# Tuning a helical minibinder against a Neisseria biotin/lipoyl-containing protein

Target, a biotin/lipoyl-containing protein from Neisseria (possibly a single domain of it): MSNIKPVIIPKWGLTMEEGTISEWLVDVGTPVSVGMEILNIETDKLTNAVEAADAGVLRRILHGGGETLPVKTLIGILADADTSEAEIDAFIASWVPPSADEVDE

Starting binder, 88 residues: SSIYEREARRLVEEARRAFESGADKEELMRLQRESEERRSPFSREIREAGGPGAERAGMELYNERRWASKQVIQLIHEARERAERAAQ

Backbone model:
Amino acid sequence: MSNIKPVIIPKWGLTMEEGTISEWLVDVGTPVSVGMEILNIETDKLTNAVEAADAGVLRRILHGGGETLPVKTLIGILADADTSEAEIDAFIASWVPPSADEVDE
Amino acid sequence: SSIYEREARRLVEEARRAFESGADKEELMRLQRESEERRSPFSREIREAGGPGAERAGMELYNERRWASKQVIQLIHEARERAERAAQ
């Protein structure tokens, strides 16, 4: 498997169960550095930017603005520019979310 | 001004007018989605062009989107608070 990394709905607090994507700040094809703000998530308590935890090219947007999704839902894919579509599709098909109890940064 | 700056300003102006007219957070988020759709060709053109000029344009597009997003997020926050006050 190439260096494929998930983008997920983060869990920012023990009681957070879902988040709504306000908007993506980058599009498919954009190189992303660690720490770049890549989308905004709205909850009943706050709206905040998600900073990329991994570097890569944004290869997929699986969910867009206006969608409300459980924490840890896969919403995008970062990968090397030359990672094949088939490898990315296989990663998505086999992906298992991390525990919803784990708080994210 | 650049087309990236003009789209960012358009979104912020539309969002401010909507907020002042009583728009809720869902309407403000809809305006963001519509602006995202209008920006999609810009990203495609930059990606297809490549090179140092495209890198500069890509950074400008990102910075303008980020600026506009911060403006609209503040309005969304205020719309949510306004609705909460009305609901007691």

## The site

The binder lays its second and third helices across a patch of strands and loops. The target surface here is acidic, with Glu23, Asp27, Glu37 and Glu42 surrounding a hydrophobic spot formed by Leu25, Val26 and Met36. Every structure and binding effect below comes from prediction rather than from a lab experiment.

Each candidate is built on the best design so far and compared with it.

## Helix 3 and the target's Glu42 to Thr47 stretch

Following R80K, the target is predicted to be bound about as well as before. Near the end of helix 3, lysine reproduces the arginine's salt bridge to target Glu42 and its hydrogen bond to the target Thr43 backbone. Either long, positive side chain seems to serve, and the starting design stays.

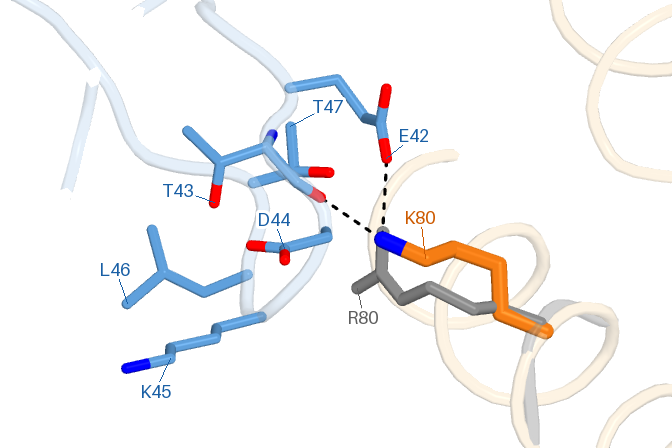
R80K near target Glu42 through Thr47, with the old side chain gray, the new one orange and target residues blue. Dashes in these pictures mark polar contacts in a single prediction; only those that persist from model to model count as bonds in the text.

With I73V+H77Q in place, the modelled binder appears to outbind the starting design. On helix 3, the smaller Val73 still rests on target Thr47 but lets go of target Asn40. Binder His77 has no stable partner, whereas Gln77 grazes target Lys45, Leu46 and Thr47. The helix may sit more comfortably, though neither change can be credited alone. Both are carried forward.

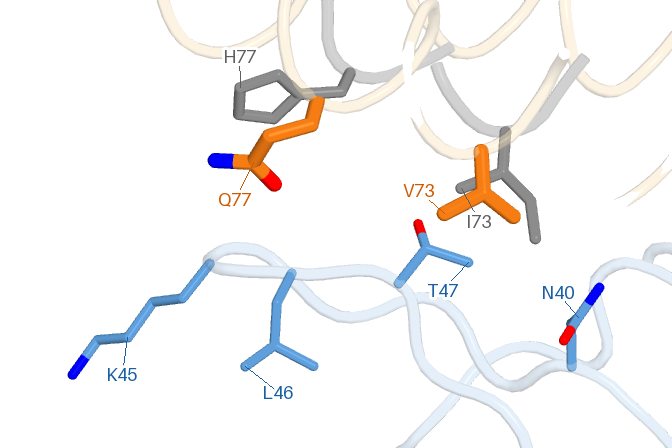
I73V+H77Q beside target Asn40, Lys45, Leu46 and Thr47.

Introduced into this new design, R80N produces a loss in predicted binding. Binder Arg80 now bridges to target Glu42, hydrogen-bonds to target Thr47 and the Thr43 and Asp44 backbone, and lies against target Lys45 and Leu46. Asparagine only brushes Glu42, probably because it lacks the reach and charge that arginine and lysine share. Arg80 stays.

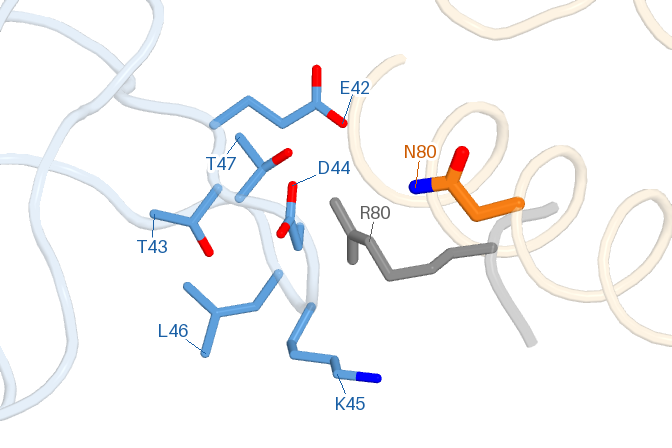
R80N with target Glu42 through Thr47.

## Both helices along the acidic face

The model estimates that R33S+S69R greatly diminishes binding. Binder Arg33, on helix 2, normally lies over target Gly65 and Gly66, while Ser69, on helix 3, hydrogen-bonds to target Glu23 and Asn40. This candidate cannot be placed reliably on the target. Arginine may be too bulky for the serine's spot, but the lost cover at 33 could matter too. Neither change is kept.

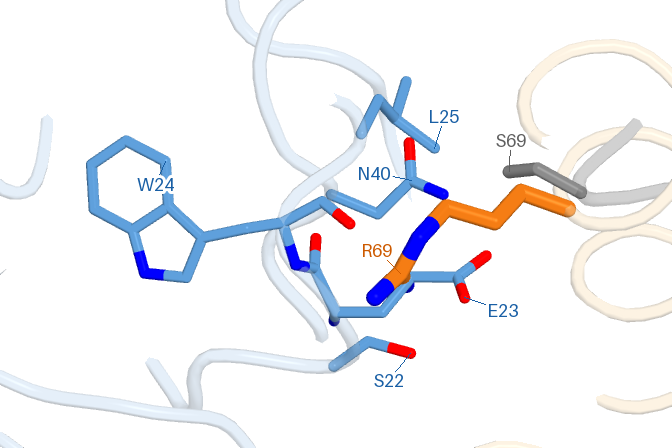
S69R, laid onto the earlier design's pose, with target Ser22 through Leu25 and Asn40.

Think of K70E as a large downgrade to predicted binding. Binder Lys70, on helix 3, forms a salt bridge with target Glu37, and glutamate puts a negative charge there instead. The repulsion seems to spread: binder Arg66 loses its own bridge to Glu37, and binder Arg65 loses its hydrogen bond to the target Trp24 backbone. Lys70 stays.

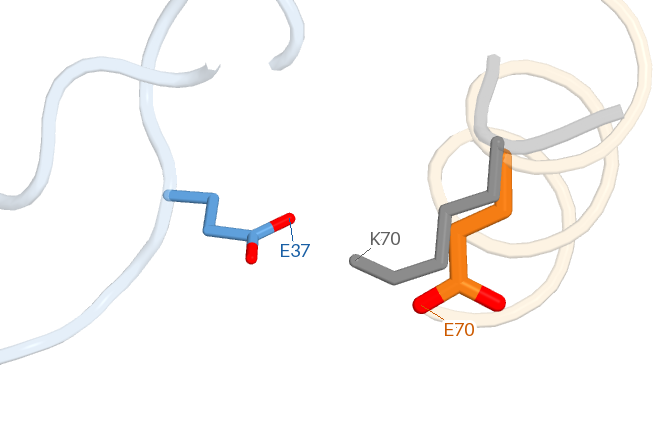
K70E next to target Glu37.

Following M29N+Q32N+Y62H, the target is expected to be bound far worse. Before the changes, binder Met29 rests on target Thr20, Ser22 and Glu42, and binder Gln32 hydrogen-bonds to target Ser22 and Glu23. Binder Tyr62 covers the hydrophobic spot and bonds to the target Glu37 backbone. All the replacements are smaller, which plausibly leaves gaps, but no dependable pose emerges and the blame can't be divided. The set is dropped.

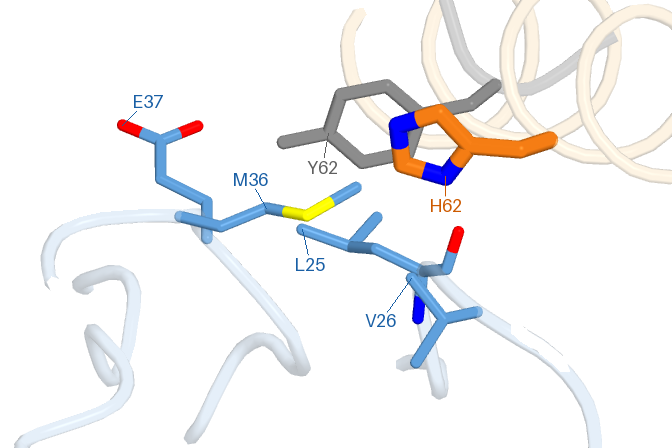
Y62H with target Leu25, Val26, Met36 and Glu37.

With S40R in place, the binder appears in the prediction to outbind the best design so far. Neither serine nor arginine holds a lasting contact from this helix 2 position, so contacts don't explain the gain. Extra positive charge near an acidic surface is one possibility. Arg40 is carried forward.

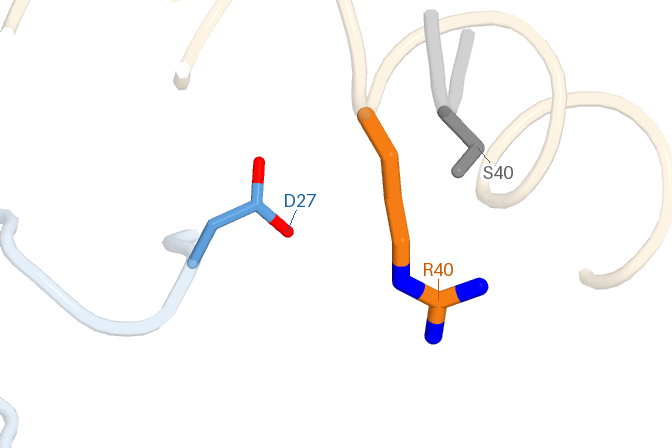
S40R and target Asp27.

Introduced next, G58Q produces no net change in computed binding. Glycine at this helix 3 position has no steady partner, and glutamine just skims target Thr30. There seems to be room for a side chain but little to gain from it, so Gly58 stays for now.

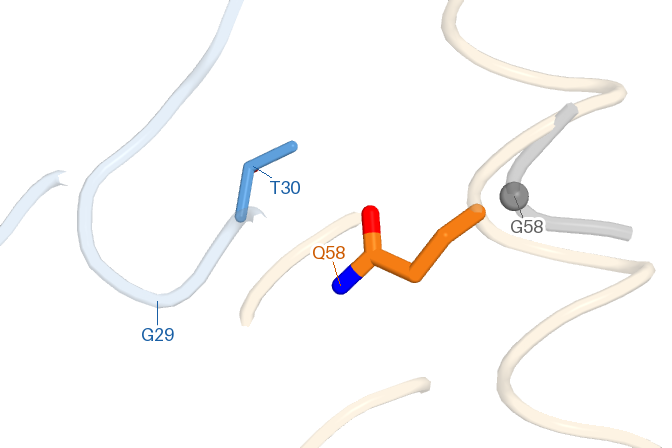
G58Q near target Gly29 and Thr30.

The model estimates that R33L+S43K+V73S sharply weakens binding. Binder Leu33 still covers target Gly65 and Gly66, and binder Ser73 still meets target Thr47. On helix 2, Lys43 trades the serine's hydrogen bond to target Asp27 for a salt bridge. Binder Gln32 stops pressing on target Glu23, but these modest shifts don't account for such a drop. A new salt bridge is evidently no guarantee of improvement, and the set is dropped.

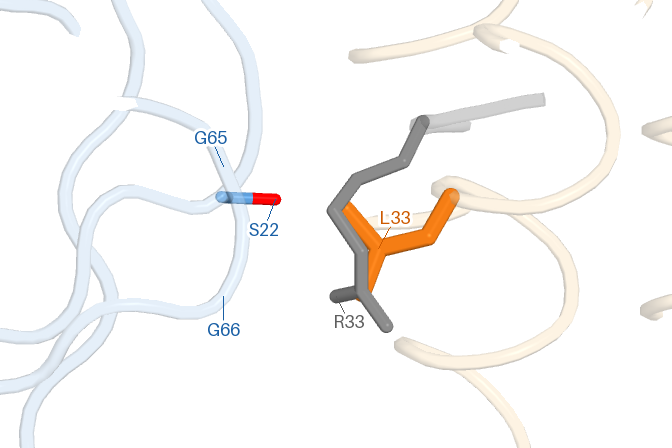
R33L with target Ser22, Gly65 and Gly66.

## The Thr47 edge and the Ser22 strand

Think of Q77Y as a downgrade to modelled binding. Binder Gln77 lightly touches target Lys45, Leu46 and Thr47, while tyrosine finds no stable contact. A flexible polar side chain may suit this edge better than a rigid ring. Gln77 stays.

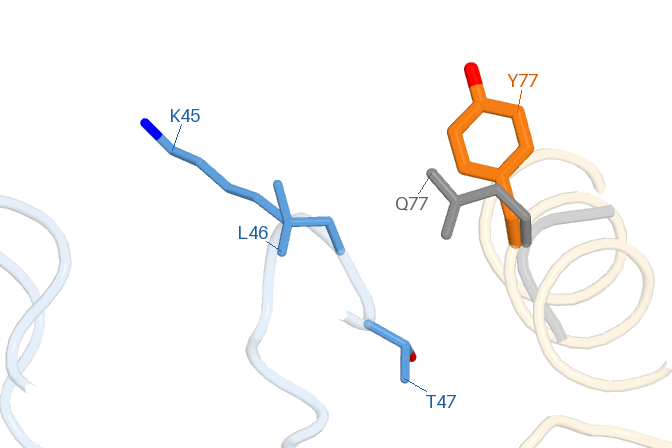
Q77Y beside target Lys45, Leu46 and Thr47.

Following M29Q+K70Y, the target is predicted to be bound much worse. These changes replace binder Met29, which lies against target Ser22 and Glu42, and binder Lys70, the partner of target Glu37. The resulting pose is too uncertain to read. Losing the positive charge at 70 fits the K70E result, though a polar residue at 29 may contribute. Both are discarded.

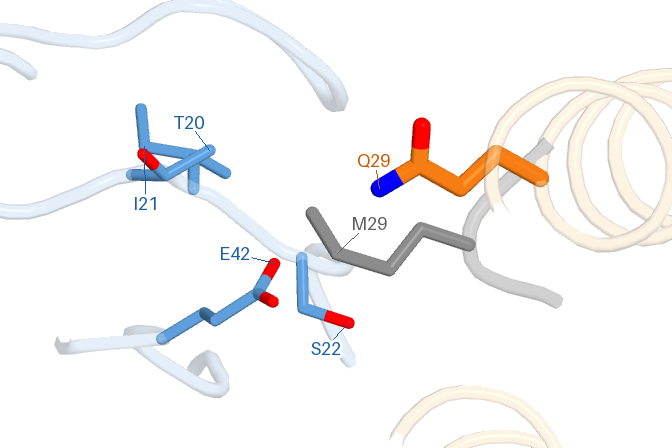
M29Q with target Thr20, Ile21, Ser22 and Glu42.

With Q32H+E36I in place, the modelled binder appears to underperform the best design so far by a wide margin. Binder His32 keeps the hydrogen bonds to target Ser22 and Glu23, but packing against Glu23 passes to binder Ile36. That change also removes a negative charge near target Asp27, and binder Arg39 gains a bridge to Glu23. However, binder Lys25, Met29 and Arg33 lose their packing on target Glu42, Ser22 and Gly65, respectively. Helix 2 may be sitting less well overall, and neither change is kept.

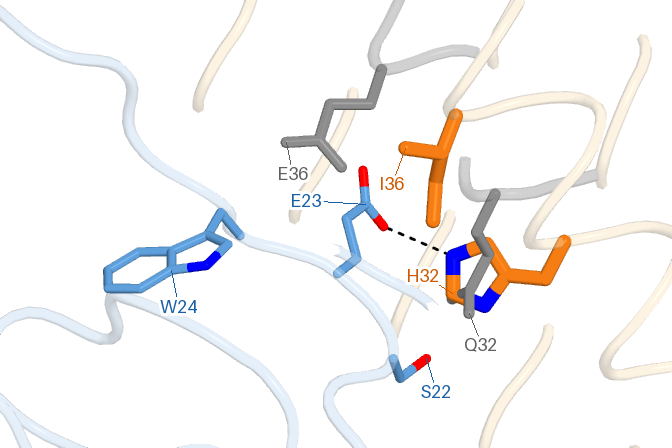
Q32H+E36I along target Ser22, Glu23 and Trp24.

Introduced by itself, M29L produces a loss in predicted binding. Methionine spans target Ser22 and Glu42, while the shorter, branched leucine reaches only Ser22. Binder Arg39 gains a bridge to target Glu23, but binder Ser69 loses its bond to that residue, and binder Arg80 slips off target Lys45 and Thr47. In this setting the longer side chain seems to help seat both helices, so Met29 stays.

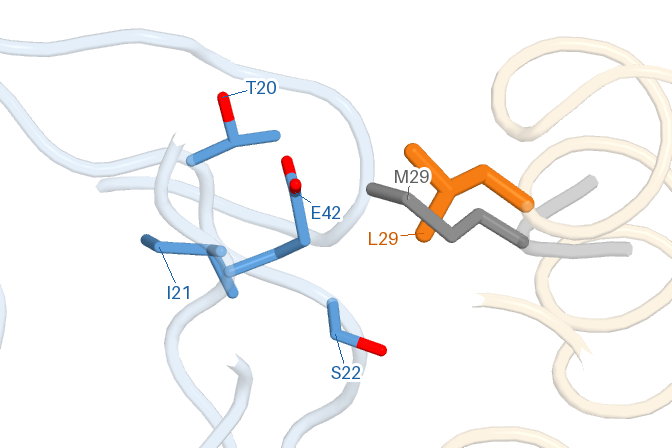
M29L with target Thr20, Ile21, Ser22 and Glu42.

## Helix 2 and its surroundings

The model estimates that I3P+R39Y boosts binding. Binder position 3, in helix 1, has no steady target contact either way. On helix 2, Tyr39 grazes target Asp27, where the arginine has no lasting partner. Nearby, binder Ser35 gains a hydrogen bond to target Glu23. Binder Glu36 leaves the like charge of Asp27, settles against target Trp24 and bonds to its backbone, although binder Lys25 stops packing on target Glu42. This rearrangement may explain the gain, but it can't be assigned to one change. Both are carried forward.

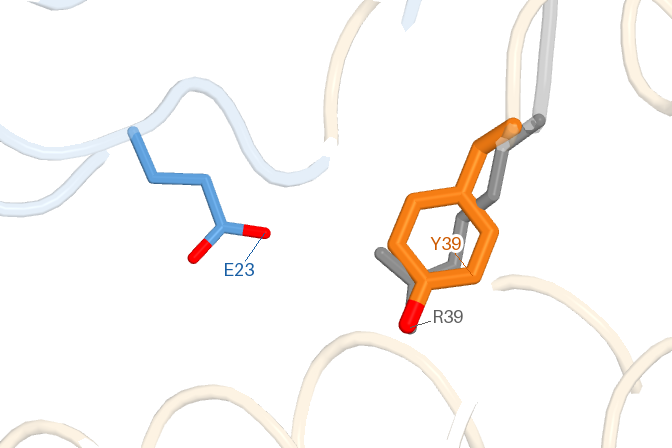
R39Y and target Glu23.

Think of M29L+R33E+G58Q as an upgrade to predicted binding. Binder Leu29 keeps the methionine's contact with target Glu42 but gives up target Thr20. Binder Glu33 covers target Gly66 as well as Gly65, and its backbone hydrogen-bonds to the backbone of target Ser22. Binder Gln58 skims target Gly29, Thr30 and Pro31. Tried singly on an earlier design, M29L scores a predicted loss and G58Q is neutral, so context seems to matter. All three are carried forward.

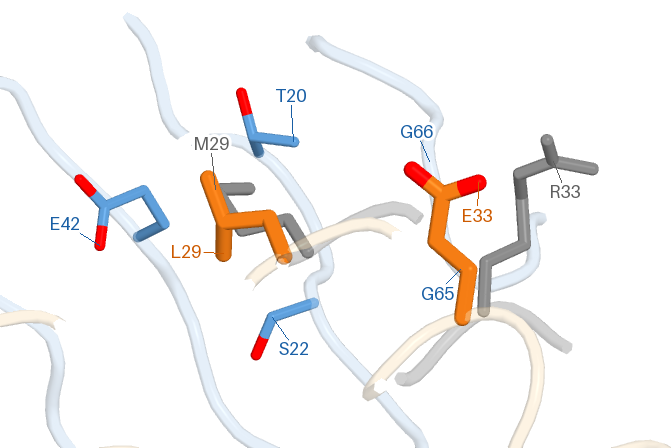
R33E and M29L with target Thr20, Ser22, Glu42, Gly65 and Gly66.

Following E33R+R44E, the target is expected to be bound about equally well. Binder Arg33 still covers target Gly65 and Gly66, though the backbone bond to target Ser22 goes. Position 44, also on helix 2, has no steady contact with either side chain. Unless the changes offset each other, neither the charge at 33 nor that bond looks decisive. The best design so far stands.

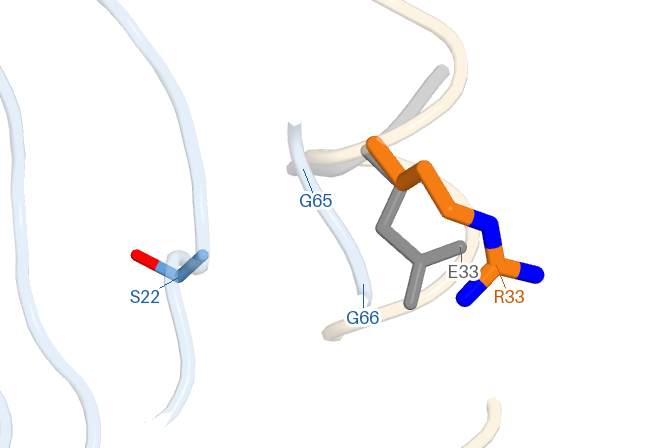
E33R with target Ser22, Gly65 and Gly66.

With E37A in place, the binder appears to match the best design so far in predicted binding. The binder's Glu37, on helix 2, holds no stable contact with the target, and neither does alanine, which probably explains the indifference. The change is not kept.

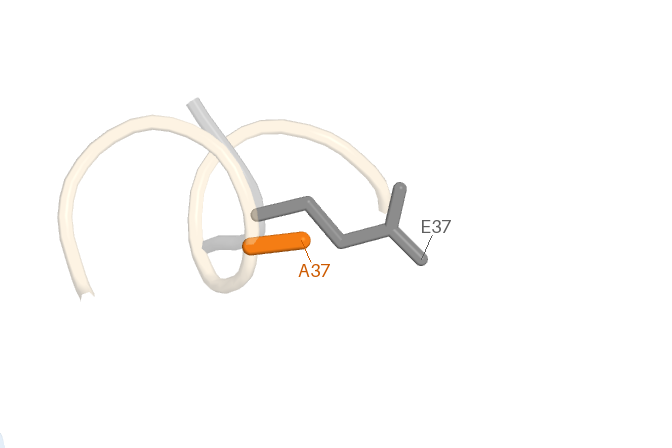
E37A, with no target residue close enough to draw.

## The whole interface

The overall best is the M29L+R33E+G58Q candidate, which differs from the start by I3P+M29L+R33E+R39Y+S40R+G58Q+I73V+H77Q. Its predicted binding is far better than the starting design's, and its interface is modelled with confidence.

Final binder: SSPYEREARRLVEEARRAFESGADKEELLRLQEESEERYRPFSREIREAGGPGAERAQMELYNERRWASKQVVQLIQEARERAERAAQ

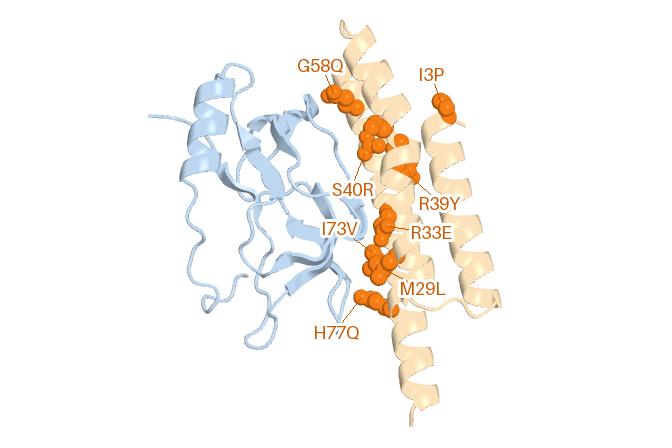
The final complex, with the target pale blue, the binder pale orange and side chains that differ from the start as orange spheres.

The predictions favor long, positive binder side chains facing the target's acids: Lys70 and Arg66 at Glu37, Arg65 at Asp27, and Lys25 plus an arginine or lysine at 80 at Glu42. The single changes at 70 and 80 give the most direct evidence.

Between these, the favored design keeps binder Tyr62 on the hydrophobic spot and Val73 on target Thr47. Its polar Gln32, Ser35, Ser43 and Ser69 bond to target Ser22, Glu23, Asp27 and Asn40, respectively. Binder position 29 seems to prefer methionine or leucine, depending on context, and position 33 can cover the target's glycines with either charge. These preferences are less certain, since they rest mostly on modelled contacts and combined changes.

The predictions argue against an acid at binder position 70, a short neutral residue at 80 and tyrosine at 77. More tentatively, they also disfavor a bulky residue at 69 and polar replacements at 29.